Mutating a nanobody against a HEPN domain-containing protein

The target, a HEPN domain-containing protein: MKKNREEALRWLDQAEYDLESAKRNYENEIYAYACFMCEQSAQKTLKAYLYFKGERYIWEHSIQKLVEKCKNYDEEITKFLTTGAILDKYYLTTRYPDAIAPPAVPYQSFTRKEAEEAIHLTSELFLFVKNKIIV

The starting nanobody, numbered sequentially like the target: EVQLVESGGGLVQPGGSLRLSCAASGFTISDYYMSWVRQAPGKGLEWVSYIWRDFNLPNYADSVKGRFTISRDNSKNTLYLQMNSLRAEDTASYYCARENFGRIGNIVWGQGTLVTVSS

Here is the predicted structure of the unmutated complex.
């Protein structure tokens, strides 16, 4: 219990750092990295929740699948399934040119509005989980 | 020397409005995530809103979404929480908080201001 909370807080701290990095990239108009860092933040946020619940050795990287796993502890988290579907696509498309149709490359294919949406969705998820852990 | 001082709490009827202020000193609020956190009697903490540093896209807890508005005035180094359509469950001590980048446990807290929503 105490070690579960301590481990969860370490992951939540890193998730907060990634979300801040996303916002700084957004401010500098680096939208692909903003979206990628949102995906990273959301993944770590959900792992923090699962570690808080006593899970160990979480190897899953899909945000949508991580939400499905969290559902076993809290049905309310299912409102983030669509968030997971959206953010999951940024994991591949921001990092690998072959996940985007030619001639586009990752940094060229992301807009201000996409980065804003990613940041908003990730921030909502982060706030939700923070309120579950920091009680 | 870092300080956060909340004001604007009080007694209000259901459906009423209040505006909370948080005057910051010893640091620049636009360099940090700032948040409003509340604690209802006998309950734990609830983060109700964030505002990002140089990026004005606030987030809200579902419990207050559409009713509360966070804002800041960087020239006055002051954070605000406009609370509309208040309900009995909004009764709480409200704290202004400076979030610490990458250090969730190192939050700077104000003293709190009590909001009571009662008939």
């Amino acid at each position: 219990m105490k070690k579960n909370r301590e481990e969860a807080l370490r992951w939540l701290d890193q998730a907060e750092y990634d979300l801040e990095s996303a916002k700084r990239n957004y401010e500098n108009e680096i939208y692909a990295y903003a979206c990628f860092m949102c995906e990273q933040s959301a993944q770590k946020t959900l792992k923090a929740y699962l570690y808080f619940k006593g899970e160990r050795y979480i190897w899953e990287h899909s945000i949508q699948k991580l939400v499905e796993k969290c559902k076993n502890y809290d049905e309310e988290i299912t409102k983030f399934l669509t968030t997971g579907a959206i953010l999951d696509k940024y994991y591949l498309t921001t990092r690998y040119p072959d996940a985007i149709a030619p001639p586009a490359v990752p940094y060229q294919s992301f807009t201000r509005k996409e980065a804003e949406e990613a940041i908003h969705l990730t921030s909502e998820l982060f706030l939700f989980v923070k309120n579950k852990i920091i009680v | 020397e870092v300080q956060l001082v909340e004001s604007g709490g009080g007694l209000v009827q259901p459906g009423g409005s209040l505006r909370l202020s948080c005057a910051a000193s010893g640091f620049t609020i636009s360099d940090y995530y700032m948040s409003w956190v509340r604690q209802a009697p006998g309950k734990g903490l609830e983060w109700v809103s964030y505002i990002w540093r140089d990026f004005n896209l606030p987030n809200y807890a579902d419990s207050v979404k559409g009713r509360f508005t966070i804002s800041r005035d960087n020239s006055k180094n002051t954070l605000y929480l406009q609370m509309n359509s208040l309900r009995a469950e909004d009764t709480a001590s409200y704290y202004c908080a400076r979030e610490n980048f990458g250090r969730i446990g190192n939050i700077v807290w104000g003293q709190g201001t009590l909001v009571t929503v009662s008939s």

Both the structures and the effects of the mutations were inferred from computer predictions, and none was measured.

Round 1. Two mutations went into the binder's CDR2, Y to D at position 50 and N to Q at position 59, and predicted binding was much weaker. Y50 had rested against the target's L127 and hydrogen bonded to its K130. N59 had lain against the target's S123 and hydrogen bonded to the backbone of H120. The variant could not be placed reliably, so its contacts were unknown. Aspartate is a poor substitute for a ring beside a leucine, and glutamine may have overreached the hydrogen bond, but the two effects could not be separated. The starting design remained the parent sequence.

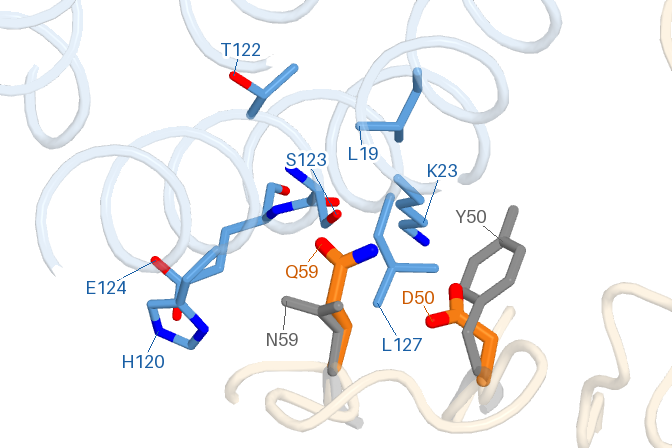
Y to D at position 50 and N to Q at position 59, overlaid on the earlier pose near the target's H120, S123 and L127, with old side chains gray, new ones orange and target residues blue. Throughout, dashed lines are the polar contacts of just the one model drawn; the text follows the consensus of the predictions, so the two can differ.

Round 2. Mutating R to Q at position 53, also in CDR2, weakened predicted binding. The arginine had formed a salt bridge with the target's E20, although it also sat near the positive R24. No dependable pose emerged for the glutamine, but losing the salt bridge probably cost more than relieving the repulsion returned. R53 was kept.

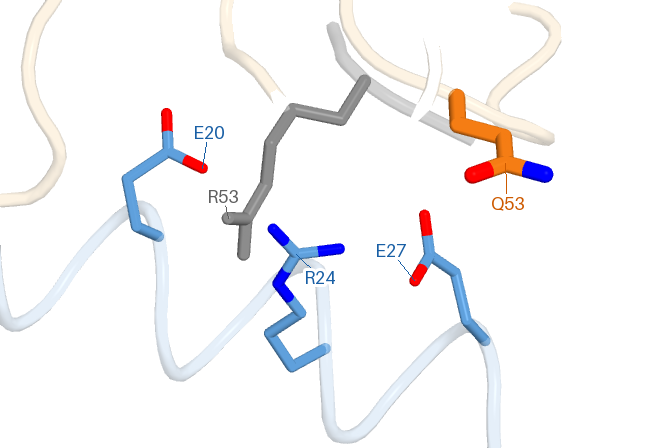
R to Q at position 53, with the target's E20, R24 and E27.

Round 3. With N to R at position 59 in CDR2 and I to T at position 104 in CDR3, predicted binding fell far below that of the parent sequence. I104 had nestled against the target's L12, D13 and I134, with a backbone hydrogen bond to D13. Threonine offers less nonpolar surface to such a patch, while arginine is much longer than the asparagine that had fitted beside the target's H120 and S123. The variant's pose was uncertain, and either mutation could have been responsible. Both were discarded.

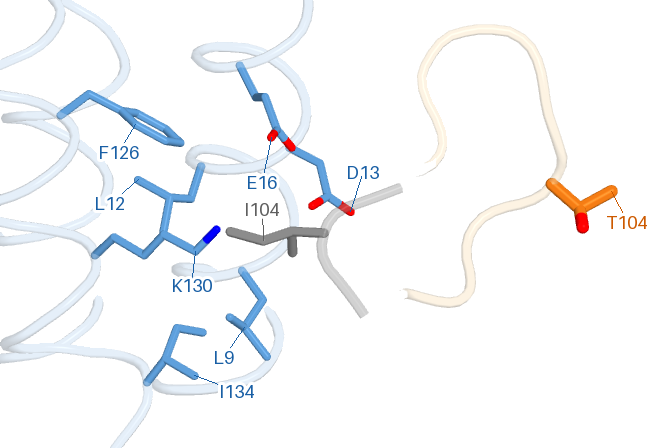
I to T at position 104, superimposed on the earlier pose beside the target's L12, D13 and I134.

Round 4. F to V at position 55 in CDR2, together with F to N at position 101 in CDR3, gave weaker predicted binding. F55 had leaned on the target's Y26 and I119, and F101 on its Y17 and E20. The prediction settled on no trustworthy arrangement. Smaller side chains would plausibly cover less of these tyrosine-containing patches, though the pair did not reveal which ring mattered more. Both phenylalanines stayed.

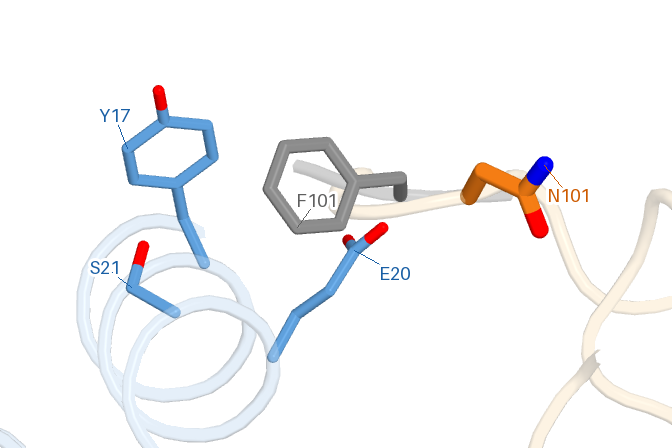
F to N at position 101, with the target's Y17, E20 and S21.

Round 5. Predicted binding was weaker after a mutation of I to E at position 107, in CDR3. The isoleucine had made no consistent contact with the target, and the variant could not be positioned with confidence, so contacts did not explain the result. The new charge may have disturbed the loop itself. The parent sequence was unchanged.

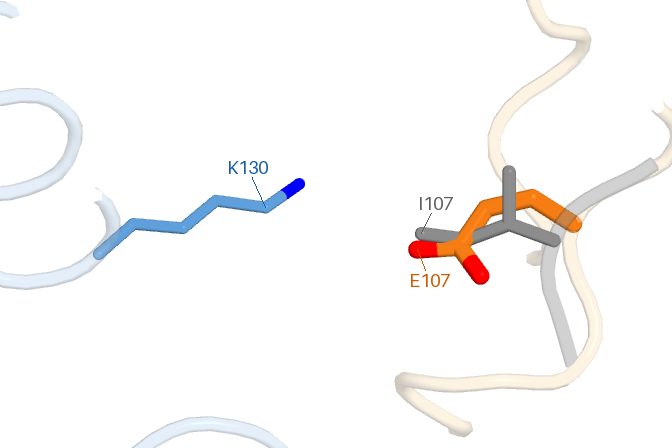
I to E at position 107, with the target's K130.

Round 6. Y to E at position 33 in CDR1 was combined with F to W at position 55 in CDR2, and predicted binding became stronger. Y33 had hydrogen bonded to the target's E20 and lain against E20 and K23, whereas the glutamate formed a salt bridge with K23. The larger tryptophan retained the target's Y26 and I119 and also reached E116. Elsewhere, the binder's W52 gained contact with the target's E27, and its I104 let go of D13. The charge pair, the broader ring or both could have accounted for the gain. This variant became the parent sequence.

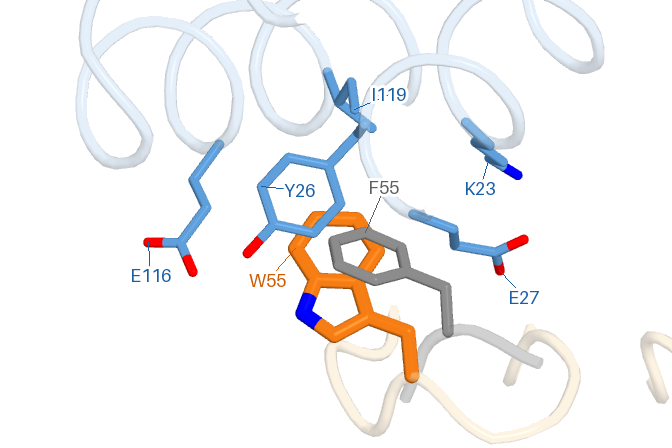
F to W at position 55, with the target's Y26, E116 and I119.

Round 7. Shortening E to D at position 99 in CDR3 made predicted binding weaker. Locally the exchange looked attractive: the glutamate had sat near the target's similarly charged E16, and the aspartate formed a salt bridge with K130. However, the binder's N59 lost its hydrogen bond to the target's H120, and F101 left the target's E20 while gaining F126. These distant losses may have outweighed the new charge pair, which is a reason to inspect the whole interface after any mutation. E99 was retained.

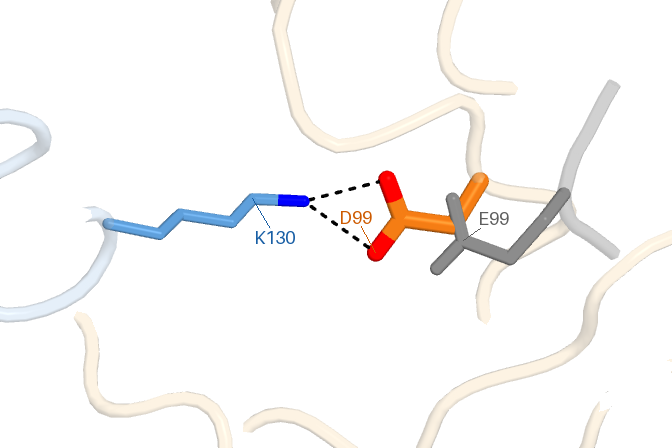
E to D at position 99, with the target's K130.

Round 8. The pairing of N to Y at position 59 in CDR2 with I to L at position 104 in CDR3 also came out weaker in predicted binding. The tyrosine gave up asparagine's hydrogen bond to the target's H120, but spread across H120, S123 and E124 and hydrogen bonded to S123. Leucine touched the target's I134 just as isoleucine had, and the binder's R103 gained a salt bridge with D13. The added contacts did not explain the decline, although the lost bond to H120 may have contributed. Neither mutation was kept.

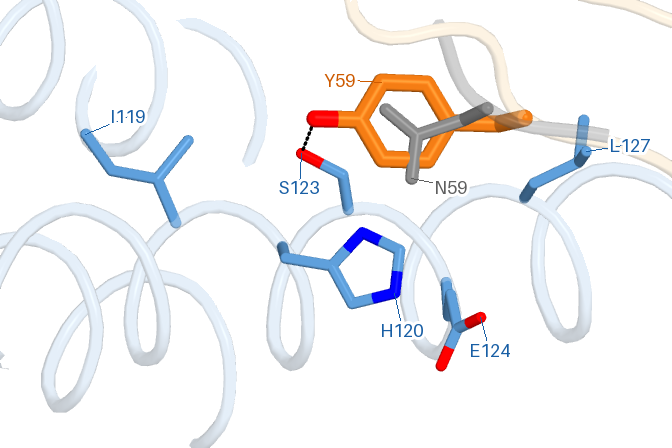
N to Y at position 59, with the target's H120, S123 and E124.

Round 9. Neighbors in CDR3 were mutated, G to Y at position 102 and R to S at position 103, and predicted binding dropped. G102 had only grazed the target's E16, and R103 its D13 and E16. The tyrosine found the target's Y17, the serine made no lasting contact, and the binder's N59 again lost its hydrogen bond to H120. Replacing glycine may have restricted the loop, and removing arginine took a positive charge away from an acidic patch. The parent sequence stayed as it was.

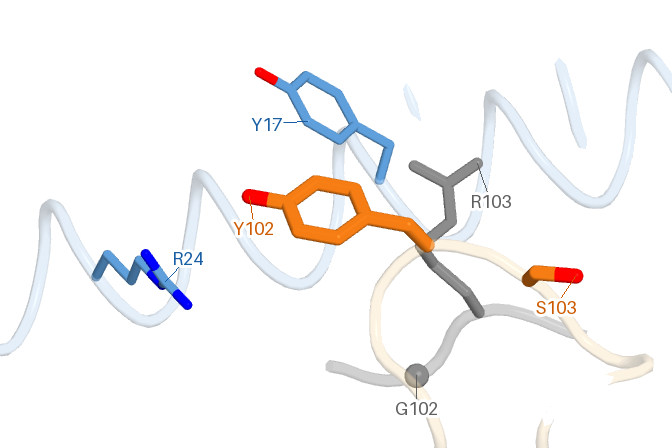
G to Y at position 102 and R to S at position 103, with the old binder overlaid on the new pose near the target's Y17 and R24.

Round 10. W to F at position 55 in CDR2 and F to Y at position 101 in CDR3 left predicted binding essentially unchanged. The smaller ring at 55 held on to the target's E116 but lost Y26 and I119. Tyrosine at 101 preserved the contact with the target's E20 and added contact and a hydrogen bond with R24. A loss at one site may have offset a gain at the other, and the pair was not adopted.

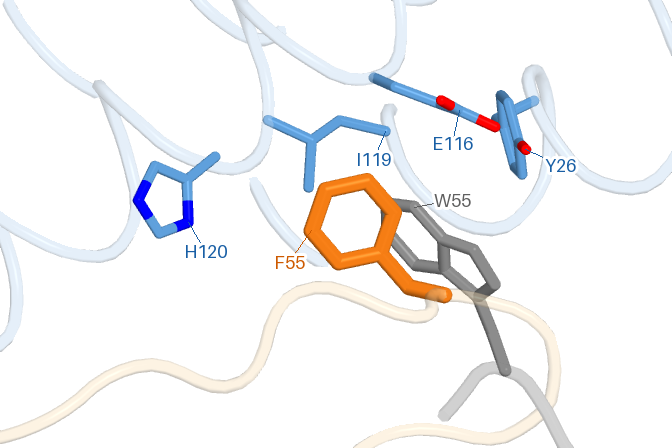
W to F at position 55, with the target's Y26, E116 and I119.

Round 11. Much weaker predicted binding followed E to Y at position 33 in CDR1 and N to Y at position 59 in CDR2. The mutations removed the side chains that had formed a salt bridge with the target's K23 and a hydrogen bond with its H120, and no reliable pose was found. The larger fall than in round 8, which shared Y59, hinted that tyrosine at 33 was unhelpful here, although that round had also altered position 104. The round 6 design remained the parent sequence.

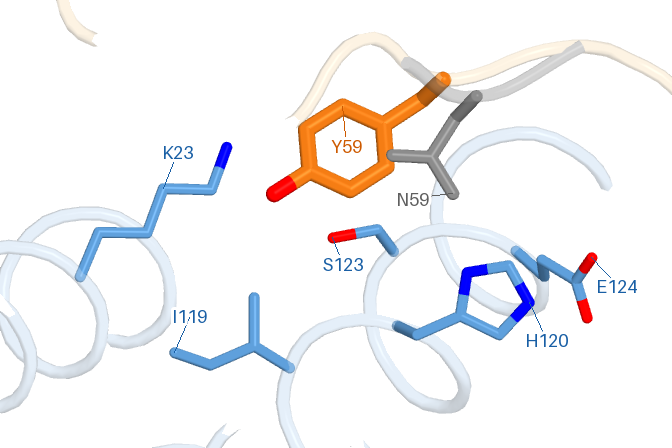
N to Y at position 59, with the target's H120, S123 and E124.

Round 12. W to F at position 55 in CDR2, this time with N to E at position 100 in CDR3, strengthened predicted binding. The binder shifted on the target. F55 lay against the target's K23, Y26 and I119, giving up E116, while E100 merely brushed E16 where asparagine had made no regular contact. The binder's W52 gained the target's S123 and L127, and framework W47 settled against N131 but lost its backbone hydrogen bond there and its contact with K130. The salt bridge from the binder's E33 to K23 disappeared. The benefit probably came from the overall repositioning, since a glutamate beside a glutamate offers little directly. Both mutations entered the parent sequence.

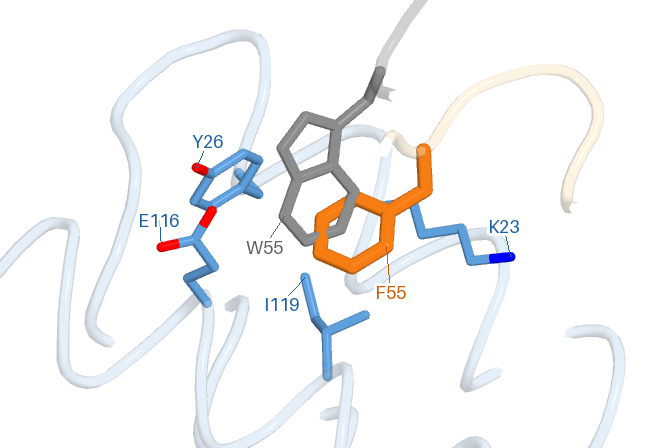
W to F at position 55, with the target's K23, Y26, E116 and I119.

Round 13. Predicted binding weakened with F to H at position 55 and N to L at position 59, both in CDR2. Histidine kept only the target's K23, losing Y26 and I119. Leucine added the target's S123 to the L127 contact that asparagine had made in this pose. The binder's W47 regained its backbone hydrogen bond to N131, but W52 lost S123 and L127, and I104 lost E16. The smaller, more polar ring may have suited the Y26 patch poorly, though it was not tested alone. Both mutations were dropped.

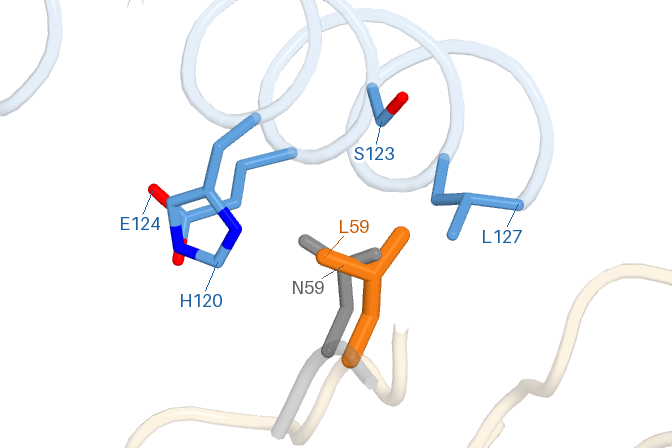
N to L at position 59, with the target's S123 and L127.

Round 14. L to F at position 57 in CDR2 and G to P at position 102 in CDR3 led to weaker predicted binding. Phenylalanine touched the same target residues as leucine, E116 and H120. Glycine's backbone had hydrogen bonded to the target's E16, whereas proline, which has no amide hydrogen and stiffens a loop, only skimmed D13 and E16. That loss was a plausible cause, but other contacts moved too: the binder's W52 left L127, W47 traded N131 for K130, and E33 recovered its salt bridge with K23 while approaching the negative E20. The parent sequence was retained.

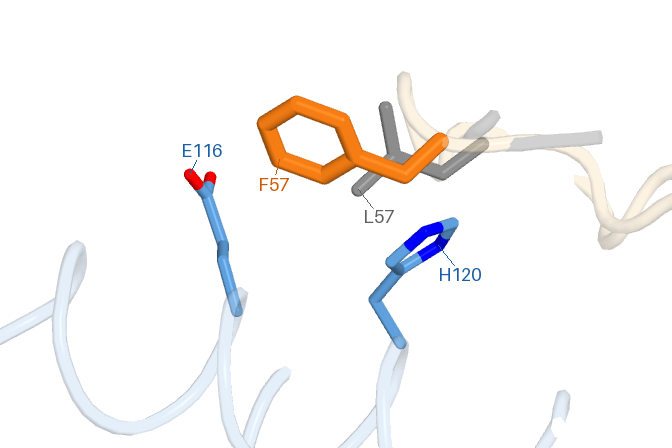
L to F at position 57, with the target's E116 and H120.

Round 15. A single mutation in CDR1, E to H at position 33, made predicted binding stronger. The glutamate had lacked a stable partner in the parent sequence, while histidine hydrogen bonded to the target's E16. The binder's W52 moved from the target's S123 and L127 onto E16 and E20, hydrogen bonding to E20, and the binder's D54 no longer sat near that negative charge. Exchanging an acid for a hydrogen bond donor probably suited this acidic stretch of helix. H33 was carried forward.

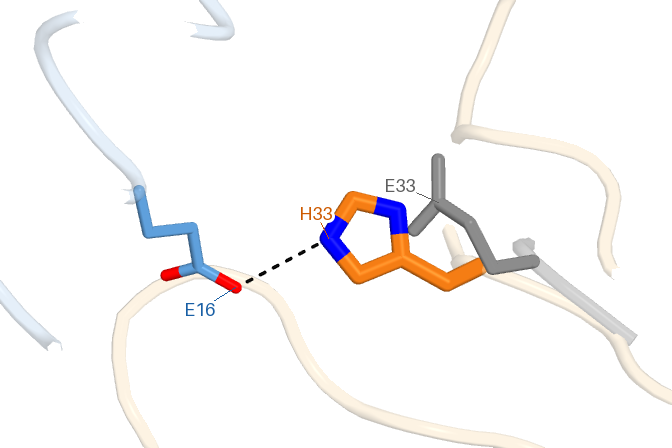
E to H at position 33, with the target's E16.

The round 15 design was the best overall, with a confidently modelled interface and much stronger predicted binding than the starting nanobody. Because position 55 had returned to phenylalanine, it differed from the start only by Y to H at position 33 and N to E at position 100.

Final sequence: EVQLVESGGGLVQPGGSLRLSCAASGFTISDYHMSWVRQAPGKGLEWVSYIWRDFNLPNYADSVKGRFTISRDNSKNTLYLQMNSLRAEDTASYYCAREEFGRIGNIVWGQGTLVTVSS

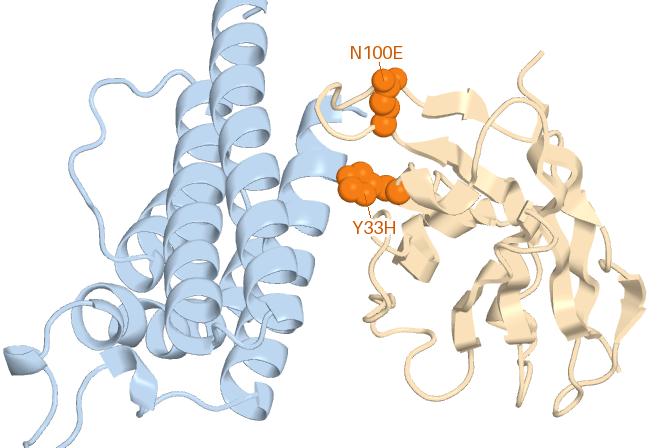
The whole final complex, with the target pale blue, the binder pale orange and the side chains that differ from the start as orange spheres.

Against this largely helical surface, the predictions favored hydrogen bond donors and a positive charge facing the target's E16 and E20. The binder's H33 and G102 backbone bonded to E16, while W52 hydrogen bonded to E20 and R53 formed a salt bridge with it. Single mutations supported histidine over glutamate at 33 and arginine over glutamine at 53. They also supported glutamate over aspartate at 99, which in the final model paired with the target's K130.

The predictions also favored aromatic or nonpolar side chains around these bonds: phenylalanine or tryptophan at binder position 55 for the target's Y26 and I119, an aromatic ring at 101 near Y17 and E20, Y50 against L127, and I104 against L12 and F126. The compact N59 hydrogen bonded to the target's H120, and every variant that replaced it had weaker predicted binding. These preferences came from paired mutations and were therefore less certain, as was the value of E100. The predictions argued against neutralizing R53, shortening E99 or putting glutamate at 107 and, more tentatively, against enlarging N59, replacing G102 or trading the interface's rings for small or polar side chains.